User: The target is a STAS domain-containing protein from Fibrobacter sp., possibly just one domain of it, and the binder is a 70-residue minibinder.

Target sequence: MSEVDNLALEVTLKNSEDTPLLELTGRIVDADVKKFQRRIEQLYKKKHQQIVVDVSHATFMDSHGLGTIVYYHTLMQKEKRVLVILNANPDRASYLNRLFELTNLDKVLKIVQHL

Starting binder: SLEEEIEELFDEIEEIVEELMKEDDNPDDLELIKIVLRFYKSFFKKFKDNKEIQETIKEILSSMKAKLKQ

Folding the sequences together gives this model.
């Protein structure tokens, strides 16, 4: 009975009109990154000025997930569009909070605690 | 060139991390930084023909270098 303990990444689209929000819940790893990649690509191809990726409930992100964020940040920035990373997780010891702080990613990416 | 600047940044950051590991008792954080550097090396190679992505990589590495020097 370990299938529940290995919960796959859930990608939920909210507020799809002018400012779509992709809510990521769980671990952003391996094949599950392709779920994220497919959904963000669909939103990128629509002409949204702003796309929000909510990682507040993500517990881990591998290099492919991080690469996806950097890739779409770069593409959107060139087009004068913005990718916003919403991280409302208050646990400063969490993996993602440590990753963002240690690498100074918030100086390059737009990472906010609230919209 | 932009590629040469990025390669120098990788080398500089790796030197800083190696020195910090000699003096720092918190290897978990430094190991996470090494994992991220390995990722950016692969990412840099994958997108060698994309100047915009290379500029983003340069920004990230420059920011990491500045943080580590503090």
């Amino acid at each position: 009975m370990s299938e529940v303990d290995n919960l796959a990444l859930e990608v939920t689209l909210k507020n799809s009109e002018d400012t779509p929000l992709l809510e990521l819940t769980g671990r952003i790893v391996d094949a599950d990154v392709k779920k994220f990649q497919r959904r963000i690509e669909q939103l990128y191809k629509k002409k949204h000025q702003q796309i929000v990726v909510d990682v507040s409930h993500a517990t881990f992100m591998d290099s492919h997930g991080l690469g996806t964020i950097v890739y779409y940040h770069t593409l959107m920035q060139k087009e004068k569009r913005v990718l916003v990373i919403l991280n409302a997780n208050p646990d400063r010891a969490s993996y993602l909070n440590r990753l963002f702080e240690l690498t100074n990613l918030d100086k390059v990416l737009k990472i906010v605690q609230h919209l | 060139s932009l590629e040469e600047e990025i390669e120098e940044l990788f080398d500089e950051i790796e030197e800083i991390v190696e020195e910090l590991m000699k003096e720092d008792d918190n290897p978990d954080d430094l190991e996470l930084i090494k994992i991220v550097l390995r990722f950016y090396k692969s990412f840099f190679k994958k997108f060698k023909d994309n100047k915009e992505i290379q500029e983003t990589i340069k920004e990230i590495l420059s920011s990491m270098k500045a943080k580590l020097k503090q």

Where do they meet?

Expert: The site is a mostly helical face of the target, with nonpolar residues such as L66, V70, L99, L102, L105 and V108, and the positive charges of K78 and R98. The binder covers it with helices 2 and 3, using L32, V36, F39, F43, F47, I53, I60 and M64 for nonpolar contact. Binder D29 and E52 form salt bridges with target R98 and K78, respectively.

All structures and binding effects discussed here are computed, and none has been measured. Each mutant is compared with the working design, meaning the best binder up to that point.

User: What does I60V do to the starting binder?

Expert: It is disfavored by the calculation. On helix 3, I60 rests against target V70, L105 and V108. Valine, one carbon shorter, no longer reaches V70, which probably leaves this nonpolar pocket underfilled. Nearby, binder S63 loses hydrogen bonds to target N104. Binder K67 gains a salt bridge with target E101 and binder I33 meets target L102, but these apparently do not compensate. I60 stays.

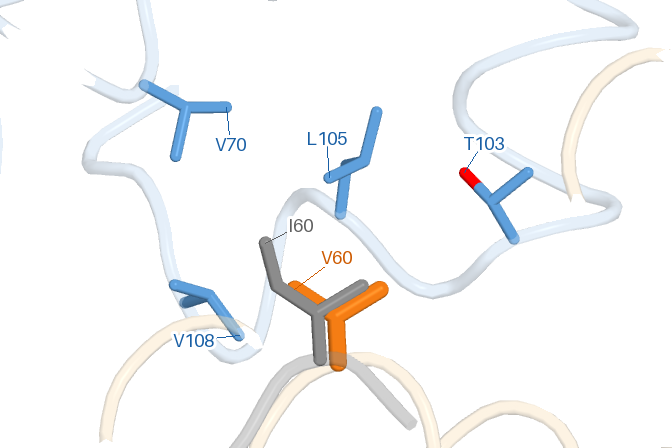
Binder I60V with target V70, T103, L105 and V108, showing the old side chain in gray, the new one in orange and target residues in blue. The close-ups each come from a single predicted structure, whose polar contacts are dashed; a bond that most other predictions lack is treated as absent in the text.

User: What about M64E?

Expert: This mutant is far less likely to bind, by the model. M64, a helical turn beyond I60, lies against target T103. With glutamate there, the model cannot place the binder reliably, so there are no new contacts to interpret. A plausible cause is the cost of stripping water from a charged group in a spot suited to a nonpolar one. The replacement is dropped.

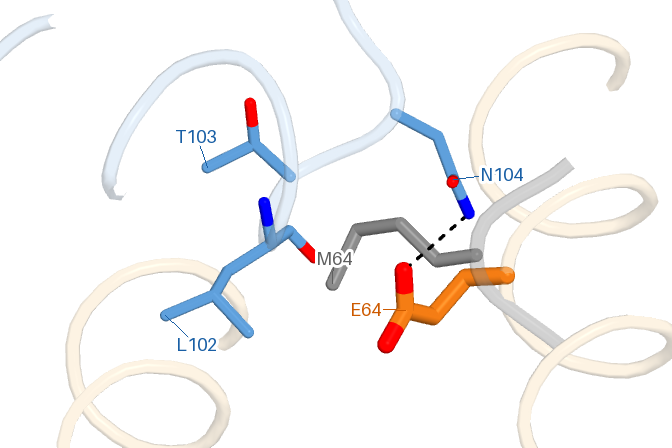
Binder M64E near target L102, T103 and N104.

User: And L32E, on helix 2?

Expert: It ranks lower, so the working design is unchanged. L32 nestles among target Y95, R98, L99 and L102, whereas glutamate only grazes Y95. An acid might seem a good partner for R98, but no salt bridge between them appears. The patch seems to need a hydrocarbon side chain to cover it.

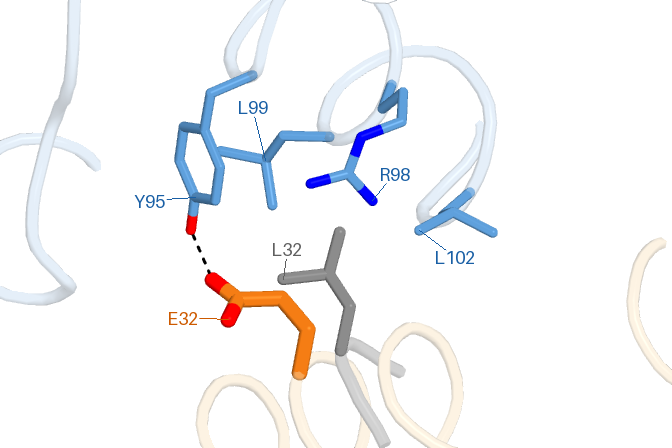
Binder L32E with target Y95, R98, L99 and L102.

User: How does M64F fare?

Expert: It is expected to be a stronger binder, and it becomes the working design. Phenylalanine leans on target T103 just as methionine does, so no new partner explains the gain. The larger, more rigid ring may fill the space better. Together with M64E, this suggests that position 64 prefers nonpolar bulk to a negative charge.

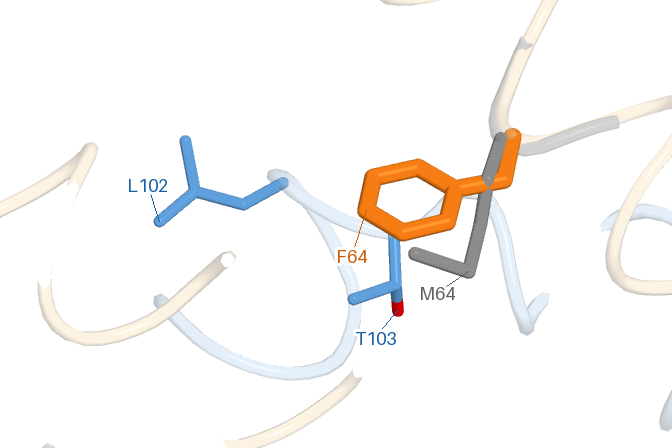
Binder M64F beside target L102 and T103.

User: What happens with E52D?

Expert: It is strongly favored by the calculation and joins M64F in the working design. Near the start of helix 3, both acids touch target K78 and form a salt bridge with it, so the contacts do not account for so large a change. Aspartate may hold the charge in place with less flexibility, or suit the beginning of a helix better, but both ideas are conjecture.

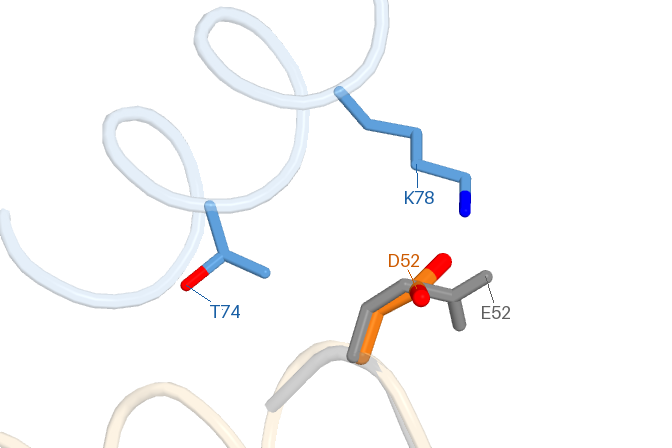
Binder E52D with target T74 and K78.

User: And N50D, in the loop just before that helix?

Expert: It is predicted to be deleterious and is not kept. Neither asparagine nor aspartate makes lasting contact with the target, so the interface offers no direct explanation. Another negative charge so close to binder D52 might unsettle the loop.

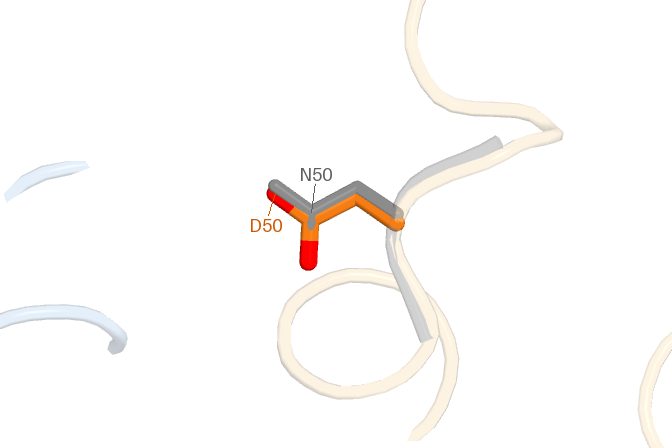
Binder N50D, with no target residue close enough to draw.

User: What does the model make of I53K?

Expert: It ranks far lower and is discarded. I53, on helix 3, fits against target Y71 and T74, while the lysine mutant has no dependable bound arrangement. The likely problem is that a compact, branched hydrocarbon gives way to a long, charged side chain where the surfaces meet closely.

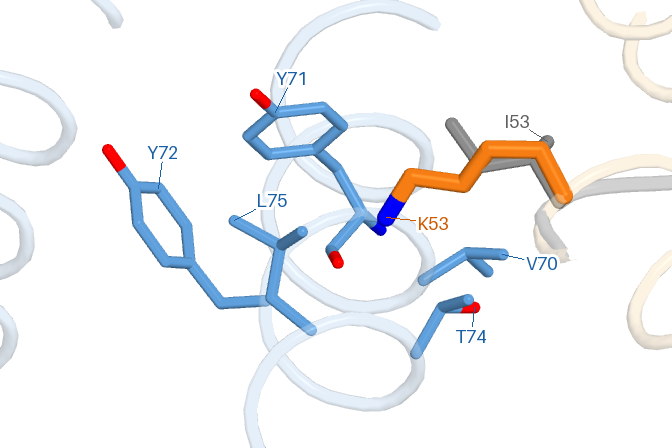
Binder I53K, laid onto the earlier design's pose, with target V70, Y71, Y72, T74 and L75.

User: How about E59D?

Expert: The calculation disfavors it, and E59 stays. Either acid touches target V108 from helix 3, so the contacts leave the drop unexplained. Aspartate offers less hydrocarbon to lay against valine and is generally less comfortable in the middle of a helix, and either could matter. The same swap helps at position 52, so its effect depends on the setting.

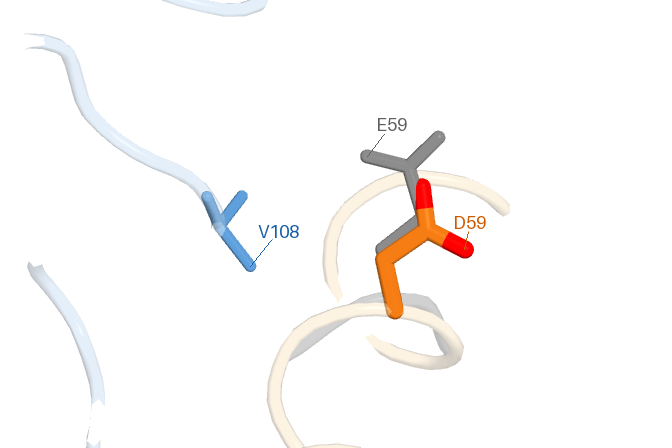
Binder E59D next to target V108.

User: What is the effect of S63A in the binder?

Expert: This mutant is more likely to bind, by the model, and is carried forward with M64F and E52D. Binder S63, on helix 3, makes hydrogen bonds to target N104. Alanine gives up those made by the hydroxyl but keeps the one from its own backbone, and it settles against target N104 and K107. Binder K67 also gains contact with target L102.

A hydroxyl can bond to water too, so its bonds at an interface may bring little net benefit. Close fit and alanine's preference for helices plausibly count for more here.

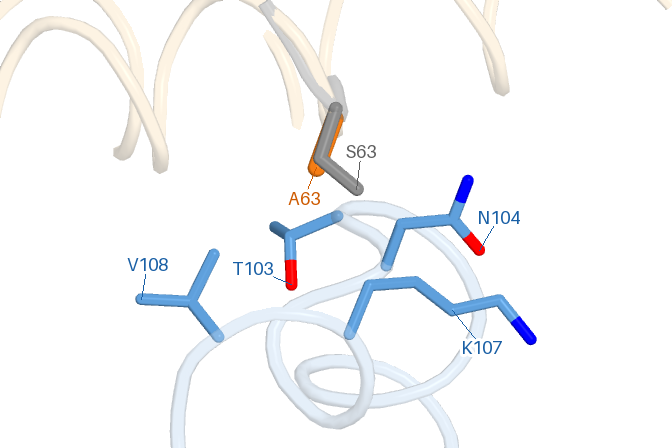
Binder S63A with target T103, N104, K107 and V108.

User: What about I35M?

Expert: It is predicted to be neutral, so I35 remains. This isoleucine on helix 2 has no persistent target partner, and the longer methionine just brushes target Y95. Such a glancing touch probably buries too little surface to matter.

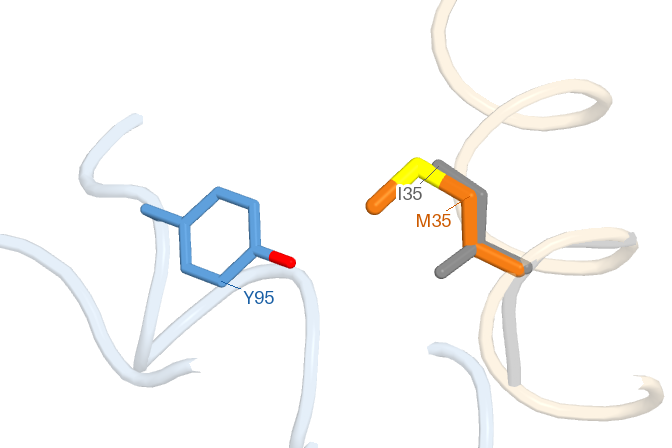
Binder I35M near target Y95.

User: And I53K again, now that the working design includes S63A?

Expert: It is expected to be a much weaker binder here too, and is not adopted. In place of isoleucine's fit against target Y71 and T74, there is again no trustworthy model of the complex. The repeat supports the inference that this spot accommodates lysine poorly.

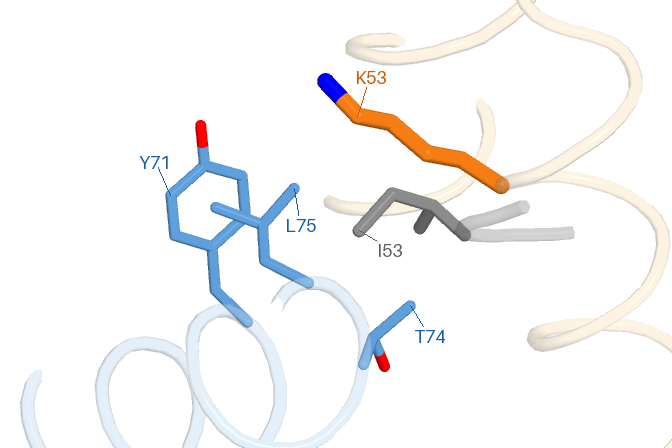
Binder I53K with target Y71, T74 and L75.

User: How does L32I compare?

Expert: It ranks about level with the working design, which keeps L32. Isoleucine still covers target Y95, L99 and L102 but loses R98, and binder D28 loses its backbone hydrogen bond to that arginine. Meanwhile, binder I33 and V36 pick up target L102 and L99, respectively, so gains and losses may cancel. Set beside L32E, this suggests that nonpolar character matters more here than exact shape.

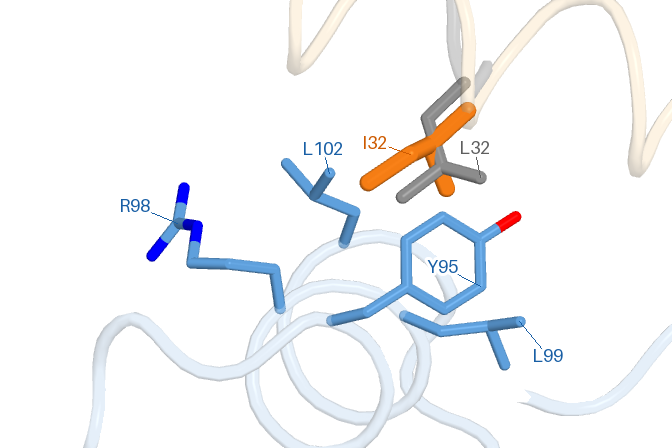
Binder L32I with target Y95, R98, L99 and L102.

User: What does R38K do?

Expert: The calculation neither favors nor disfavors it, and R38 is retained. Although this position is on helix 2, neither side chain steadily engages the target. The positive charge is also preserved, which fits the lack of effect.

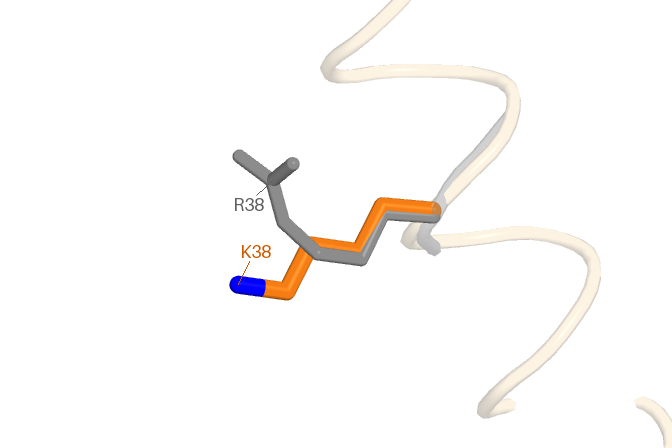
Binder R38K, with no target residue near enough to show.

User: And N26D?

Expert: It is predicted to be neutral and is left out. This loop position before helix 2 has no regular target contact with either residue. The same replacement is disfavored at position 50, so a loop's tolerance for added charge seems to depend on its surroundings.

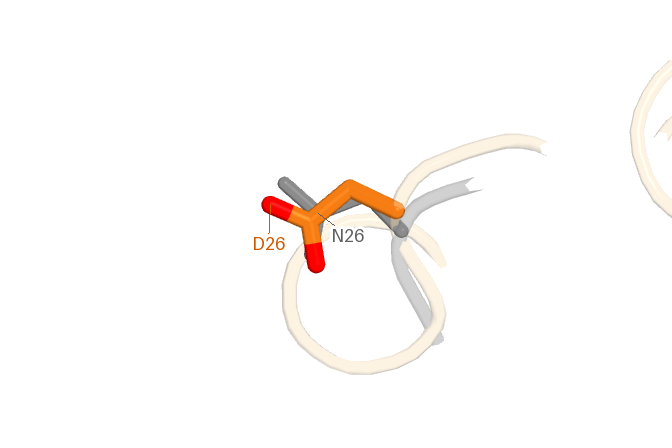
Binder N26D, with no target residue in drawing range.

User: What about E5F, on helix 1?

Expert: It is about as likely to bind as the working design, by the model, so E5 stays. Trading an acid for an aromatic ring is a big chemical change, but neither makes steady contact with the target. Nonpolar bulk presumably adds little without a surface to meet.

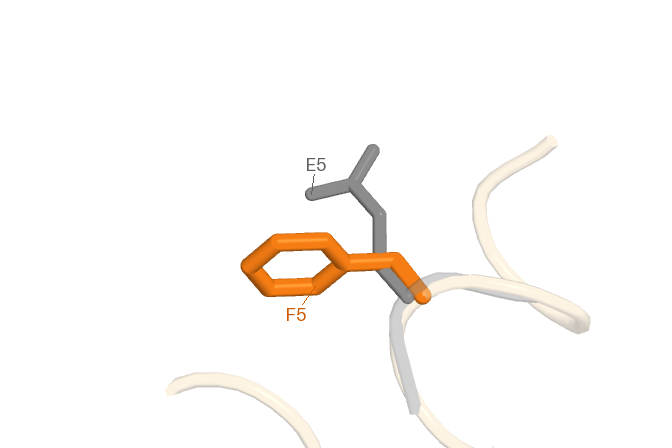
Binder E5F, with no target residue close enough to appear.

User: How does F43M turn out?

Expert: Its rank is essentially unchanged, and F43 is kept. In the working design, this helix 2 ring lies over target G67 and V70. Methionine keeps both and also reaches target L66, while binder I33, V36 and F39 gain contact with target L102, L99 and D62, respectively. The added contacts bring no predicted advantage, but they suggest that a flexible nonpolar chain can stand in for the ring.

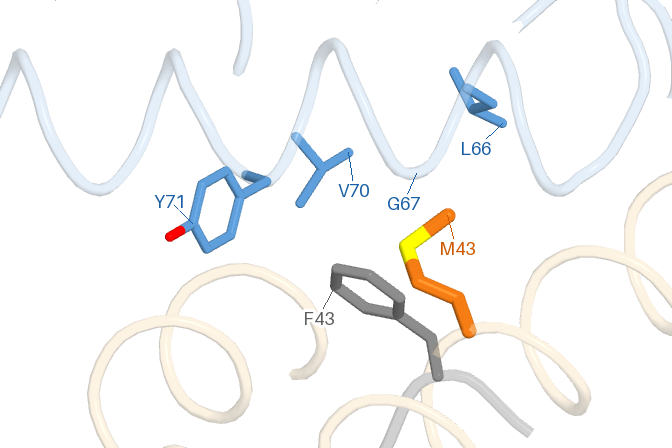
Binder F43M with target L66, G67, V70 and Y71.

User: Which design is best overall?

Expert: The one carrying E52D+S63A+M64F. It ranks far higher than the starting binder, and its interface is predicted with confidence.

Final binder: SLEEEIEELFDEIEEIVEELMKEDDNPDDLELIKIVLRFYKSFFKKFKDNKDIQETIKEILSAFKAKLKQ

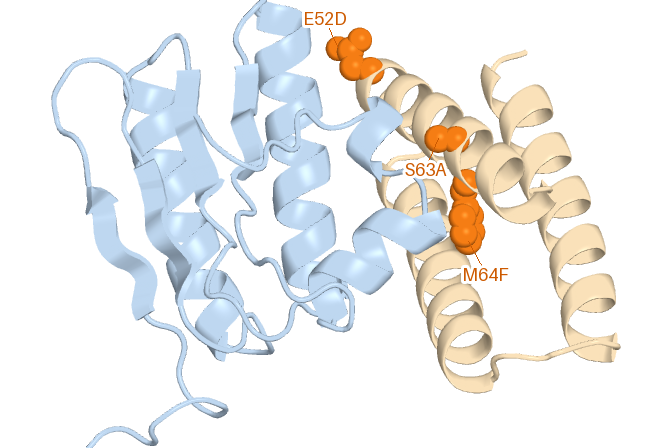
The whole final complex, with the target in pale blue, the binder in pale orange and the side chains that differ from the start as orange spheres.

User: What does this target want from a binder?

Expert: The predictions favor a well-filled nonpolar center. On the binder, that means leucine or isoleucine at 32 for the patch around target L99 and L102, and phenylalanine or methionine at 43 over target G67 and V70. It also means isoleucine at 53 against target Y71 and T74, isoleucine at 60 among target V70, L105 and V108, and phenylalanine at 64 on target T103.

Around that center, they favor aspartate at 52 for target K78, glutamate at 59 beside target V108, and alanine at 63 against target N104 and K107. Binder D28, D29, V36, F39, F47, T56 and K67 also contribute contacts, though no replacement tests them.

The model argues against glutamate at 32 or 64, lysine at 53, shorter side chains at 59 or 60, and aspartate at loop position 50. The replacements tried at 5, 26, 35 and 38, all with little or no target contact, make no appreciable predicted difference.